A binder for this site must solve two chemical problems at once: covering an exposed patch of aromatic and aliphatic side chains, and meeting a neighbouring polar surface rich in carboxylates. Nonpolar groups gain from leaving water, whereas charged groups need partners to repay its loss. The target is GK2543, an uncharacterized methyltransferase from Geobacillus kaustophilus, and the design is an 80-residue helical minibinder.

Target sequence: MGREFLDLFEQWAESYDRSVEGYDEQYRDVFAGYDRILSTVADKAGQVVLEFGVGTGNLTKKLLERGKQVYGIEPSAPMRKKAAEKLSGRAVILDGDFLQFPTPPEPIDTIASTYAFHHLTDAEKDEALAKYSQLLHPGGKIVFADTAFRDKEAFRQAIEEARARGFHDLADDLEREYYTTLDVLASLFSKHGFSASFAQQNAFVWVMEAVKQTT

Starting binder: MSKDEVYWRLREAFALTNSNFFEFFGRKSVSFMKENKLSLSEIAKFLTGMYDFLRRNYFPSDSPFLIALAKLIKDVEESL

Modelled complex:
Amino acid sequence: MGREFLDLFEQWAESYDRSVEGYDEQYRDVFAGYDRILSTVADKAGQVVLEFGVGTGNLTKKLLERGKQVYGIEPSAPMRKKAAEKLSGRAVILDGDFLQFPTPPEPIDTIASTYAFHHLTDAEKDEALAKYSQLLHPGGKIVFADTAFRDKEAFRQAIEEARARGFHDLADDLEREYYTTLDVLASLFSKHGFSASFAQQNAFVWVMEAVKQTT
Amino acid sequence: MSKDEVYWRLREAFALTNSNFFEFFGRKSVSFMKENKLSLSEIAKFLTGMYDFLRRNYFPSDSPFLIALAKLIKDVEESL
């Protein structure tokens, strides 16, 4: 019984990276330009990076290729194993999440995450940003890429369009998760002393660069 | 208990992992059950095997994810 699910698990684990590369029709638009988006985040990051939501290590790899020091946080033991295999042990990947994580042993200049911040409620996003503000020096930054919406009407329209196209998994995901609007994100960044900018990457994903201010 | 309710609750349980990888597994699991036209009895067996595998290998039994999955399994079994 458990052996039958193990076979499915292994098969689906192999297909996961293909889904983020745009081979899943329902999520193709979400992942449009995936490699470029990861490269953009990696290029914007500074030299010492705290990365949340490492997953299988796709962003981590981009950061390492650019010669950066990475402290990765990933709550899932199987995902940490897959990331370690992909990265050939080149990064420190530790247990934790956006809210509870080991303090890096050296000062960091960037907090990075891709396709993960929407797992947090707005209250949890607020708590996370408070912690990151305390951890980063002035001039340090947060560089995120994630699905977000210009406003509530754009959010509602995205759900409606997904359902009209028969993309019910995507529509259910948009309703279930804690996606939010740019004005909420901008307000949260500003509240915690960051000056944020947002650059749209595709129909869903924005790159967010928030720089901690001196005041 | 309808199959649509089972599918929705399974996806909600996987969302508690806060892991894109495991949420993908939730989507694949629902697709598998639909494509193979599993009966509620077969769904209960499938979800039980899933629970046993995940508890043994990846998640503690007191995680929010496995608590939700165990509750779902119980509710499906009680509806048979």

Every structure here, and every gain, loss or lack of effect, is estimated by computation rather than measured.

The binder's second and third helices cover the nonpolar patch around target Phe5, Phe9 and Trp12. Its first helix faces the charged stretch from target Asp169 to Arg176, and the following loop lies against target His119. Each trial modifies the parent sequence, meaning the best design so far.

Trial 1 makes the replacement W8K in the first helix, where the tryptophan rests on target Asp172 and Arg176. Predicted binding is essentially unchanged, and the parent stays. The lysine finds no steady partner, while binder Arg11 moves its salt bridging from target Asp169 to Asp172 and Asp173. The ring's contacts seem either to be worth little or to be easily compensated.

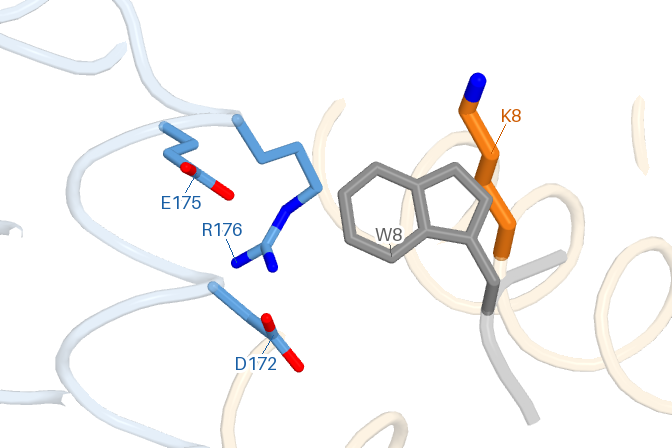
W8K beside target Asp172, Glu175 and Arg176, with the old side chain gray, the new one orange and target residues blue. Dashes in these pictures mark polar contacts in a single prediction; a bond that most other predictions lack is treated as absent in the text.

Trial 2 combines F22W and F25I in the second helix. Binder Phe22 touches target Phe9, Ser76 and Pro78, and binder Phe25 touches target Phe9, Trp12 and Ala13. Predicted binding is greatly improved, and both replacements enter the parent sequence. The tryptophan retains target Phe9 and Pro78, and the isoleucine retains Phe9 and Trp12. Neither gains a partner, so the contacts alone do not explain the result. A larger side chain beside a smaller one may fit better around target Phe9, but the credit belongs to the pair.

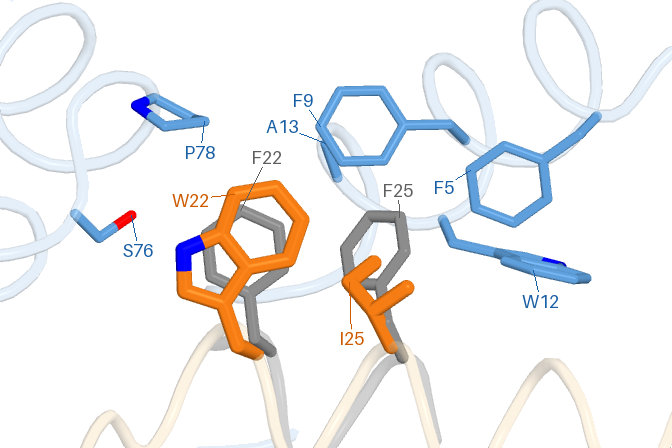
F22W and F25I with target Phe9, Trp12, Ala13, Ser76 and Pro78.

Trial 3 tests A15M, at a first-helix alanine lying against target Arg176. The predicted effect is strongly negative, so alanine stays. Methionine reaches target His119, Glu177 and Tyr178 and makes a backbone hydrogen bond to His119, but the binder shifts, and its Arg11 exchanges a salt bridge with target Asp169 for one with Glu177. The longer side chain probably cannot fit without displacing the binder, a cost that new contacts need not repay.

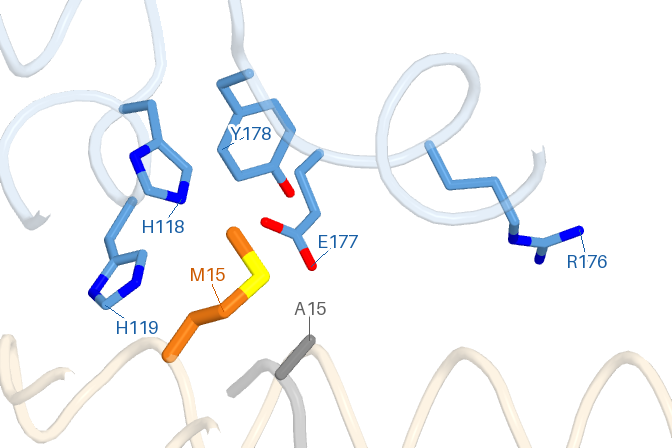
A15M with target His119, Arg176, Glu177 and Tyr178.

Trial 4 pairs F21T with K28V in the second helix. Binder Phe21 sits among target Phe9, Ala13, Tyr16, Pro78 and Met79, while binder Lys28 leans on target Trp12. The variant is far inferior by the score and is dropped. It cannot be placed reliably on the target, so its contacts are unknown. Emptying a hydrophobic pocket is a plausible cause, although both new residues are also beta-branched and could weaken the helix.

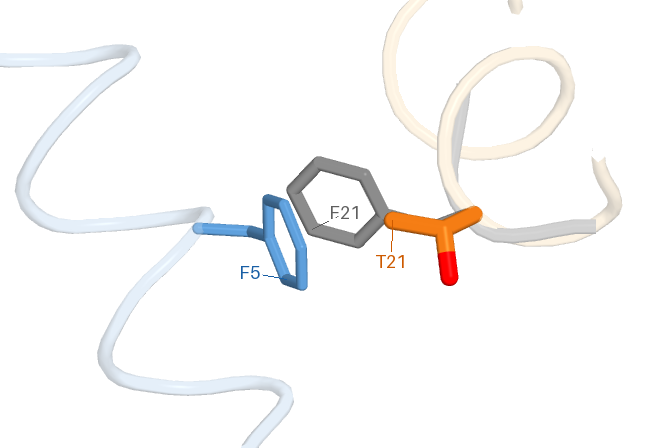
F21T near target Phe5, with the old binder superimposed on the new pose.

Trial 5 changes that same lysine on target Trp12 by itself, as K28M. This is predicted to be neutral and is not kept. Methionine lies against the same ring, suggesting that a flexible chain suffices here and the positive charge adds little.

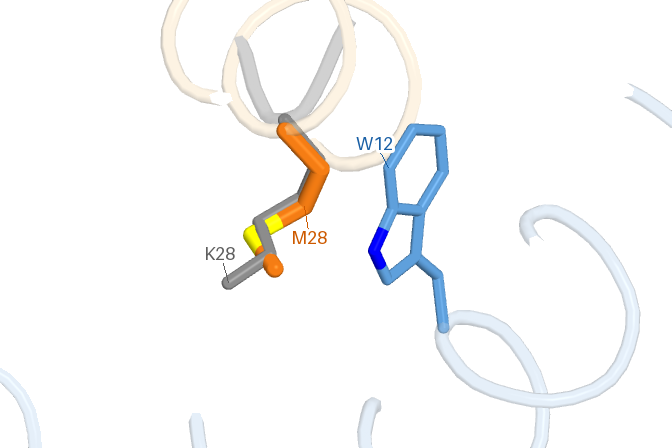
K28M beside target Trp12.

Trial 6 introduces N18R in the loop, where the asparagine touches target His119. The replacement is expected to help, and it joins the parent sequence. Arginine keeps that contact, hydrogen-bonds to the histidine's backbone and forms a salt bridge with target Glu124. Its length and charge likely let it use a carboxylate beyond the reach of asparagine.

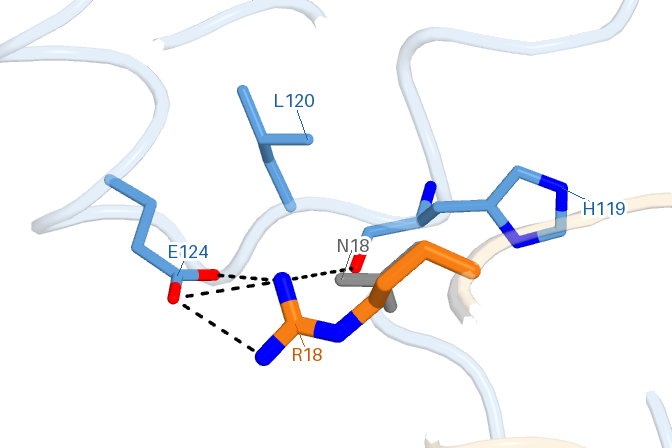
N18R with target His119, Leu120 and Glu124.

Trial 7 makes R11Y and M50K. Binder Arg11 forms salt bridges with target Asp169 and Asp173 and lies against the like-charged Arg176, while binder Met50, in the third helix, covers target Phe5. The pair is predicted to be highly deleterious and is discarded. No trustworthy bound arrangement emerges. Tyrosine cannot supply the salt bridges, and lysine brings a charge to a nonpolar contact, so either or both could be responsible.

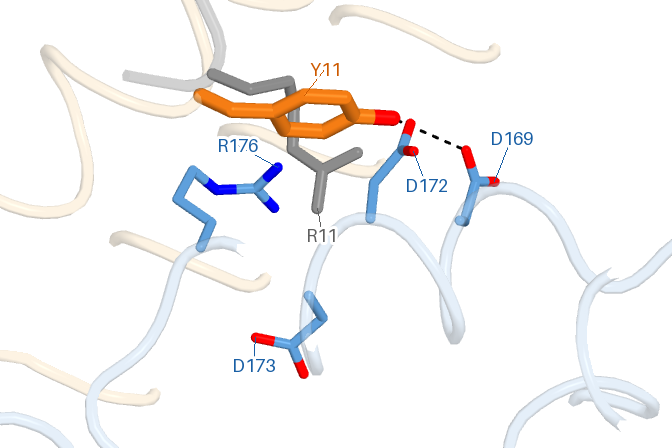
R11Y with target Asp169, Asp172, Asp173 and Arg176.

Trial 8 combines W8H and A15K. Both old residues touch target Arg176, and the tryptophan also meets Asp172. Predicted binding is about the same, and the parent stands. Histidine hydrogen-bonds to target Arg176, while lysine bonds to that residue's backbone and to Tyr178, also touching Glu177. Added hydrogen bonds may merely replace those made with water. Binder position 15 evidently can hold a long side chain in this pairing, so size alone cannot account for the methionine result.

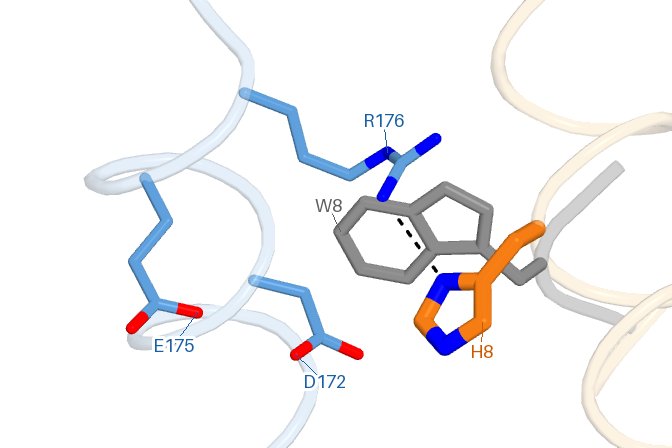
W8H with target Asp172, Glu175 and Arg176.

Trial 9 places G49D and F53Y in the third helix. The glycine only grazes target Gly2, and the phenylalanine contacts target Phe5, Leu6 and Phe9. The variant is slightly superior by the score, and both replacements carry forward. Aspartate settles against target Gly2 and hydrogen-bonds to its backbone, while tyrosine keeps the old ring's partners. The new bond could explain the small gain, though neither replacement is tested alone.

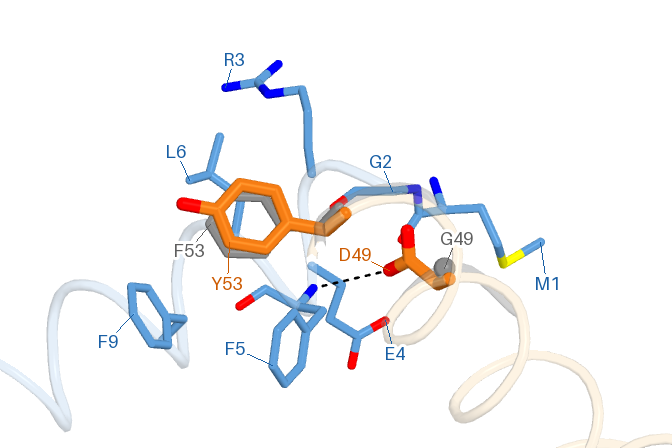
G49D and F53Y with target Gly2, Phe5, Leu6 and Phe9.

Trial 10 tests W8Q and D49Q, replacing the ring on target Asp172 and Arg176 and the carboxylate bonded to target Gly2. The predicted effect is negligible, and neither is adopted. Binder Gln8 has no lasting contact, and binder Gln49 touches target Gly2 without the hydrogen bond. That bond therefore appears to be a minor contribution at most.

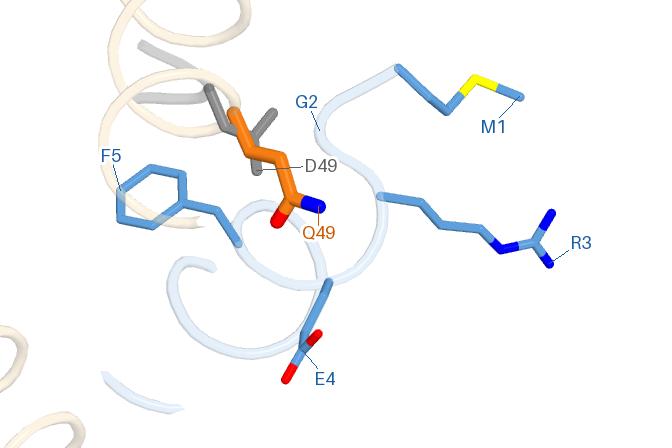
D49Q with the target segment from Met1 to Phe5.

Trial 11 joins W8R, at the same tryptophan, to Y58M, at a third-helix tyrosine touching target Phe9, Ala77 and Pro78. The combination is predicted to be neutral, leaving the parent in place. Arginine makes no steady contact, while methionine holds target Phe9 and Pro78 but loses Ala77. A flexible nonpolar chain can apparently stand in for this ring.

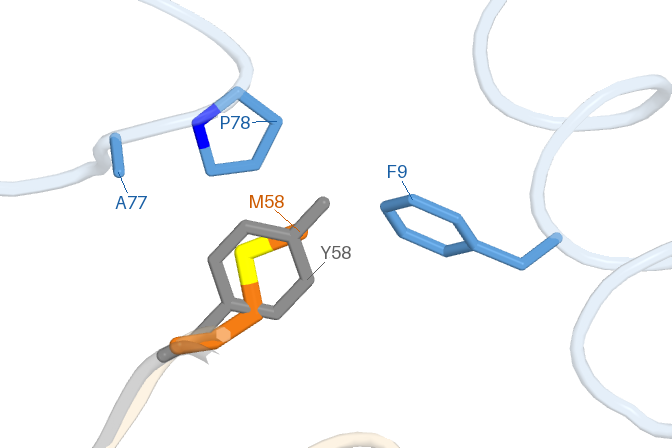
Y58M with target Phe9, Ala77 and Pro78.

Trial 12 makes E23H and S29A in the second helix. The glutamate hydrogen-bonds to target His119 but sits near the acidic Asp173 and Glu177, and the serine touches target Trp12. Predicted binding is effectively unchanged, so neither is retained. Histidine hydrogen-bonds to target His119 and Glu177, and alanine stays on Trp12. Relief of charge repulsion may be offset elsewhere, since binder Arg11 and Glu12 lose salt bridges to target Asp169 and Arg176, respectively.

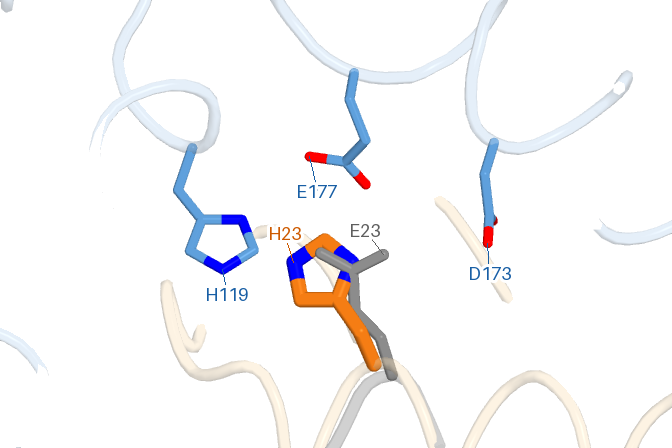
E23H with target His119, Asp173 and Glu177.

Trial 13 pairs F24I with S29F. Binder Phe24 lies across target Trp12, Tyr16 and Ser19, and binder Ser29 meets the same tryptophan. These replacements are expected to hurt considerably and are rejected. Isoleucine touches target Tyr16 and Tyr23 but leaves Trp12, while the new phenylalanine contacts target Phe5, Leu8, Phe9 and Trp12. Binder Asn20 also loses its hydrogen bond to target His119. The cause may be lost aromatic cover at position 24, crowding at position 29, or both.

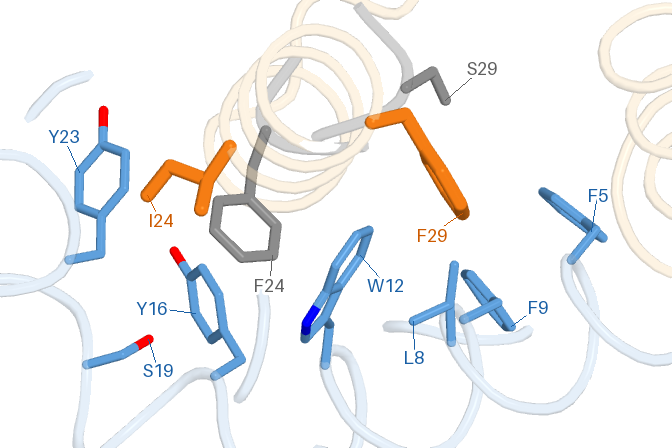
F24I and S29F with target Phe5, Leu8, Phe9, Trp12, Tyr16, Ser19 and Tyr23.

Trial 14 combines W8Y, at the tryptophan on target Asp172 and Arg176, with F21Y, at the ring enclosed by target Phe9, Ala13, Tyr16, Pro78 and Met79. Predicted binding is sharply reduced, and the parent is kept. Binder Tyr8 just brushes target Arg176, binder Tyr21 keeps all the old neighbours, and binder Glu23 loses its hydrogen bond to target His119. These contacts do not explain so large a loss. Because position 8 tolerates other replacements, burial of the new hydroxyl at position 21 is the likelier cause, though it is not isolated.

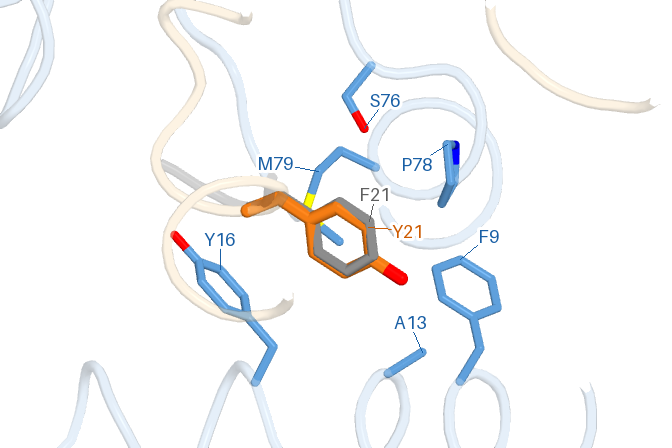
F21Y with target Phe9, Ala13, Tyr16, Ser76, Pro78 and Met79.

The best design overall comes from trial 9 and carries N18R, F22W, F25I, G49D and F53Y. It is far superior to the start by the score, and its interface is predicted with confidence.

Final binder: MSKDEVYWRLREAFALTRSNFWEFIGRKSVSFMKENKLSLSEIAKFLTDMYDYLRRNYFPSDSPFLIALAKLIKDVEESL

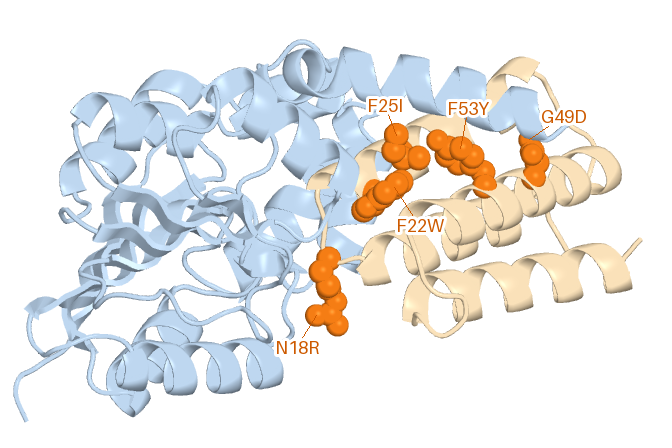
The final complex, with the target pale blue, the binder pale orange and side chains that differ from the start as orange spheres.

The predictions favor a binder that fits closely over target Phe5, Phe9, Trp12 and Tyr16. On the binder, that means Trp22 together with Ile25, phenylalanines at 21 and 24, a small residue at 29 and a nonpolar one at 50, all inferred from paired replacements. On the polar side, they favor binder Arg18 reaching target Glu124 and probably binder Arg11 facing the target's aspartates. Binder Asp49 with Tyr53 adds a little, while positions 8, 23, 28 and 58 allow some variation. The predictions argue against methionine at 15, and against combinations that put a polar group at 21, trade the ring at 24 for one at 29, or remove the charge at 11 while adding one at 50.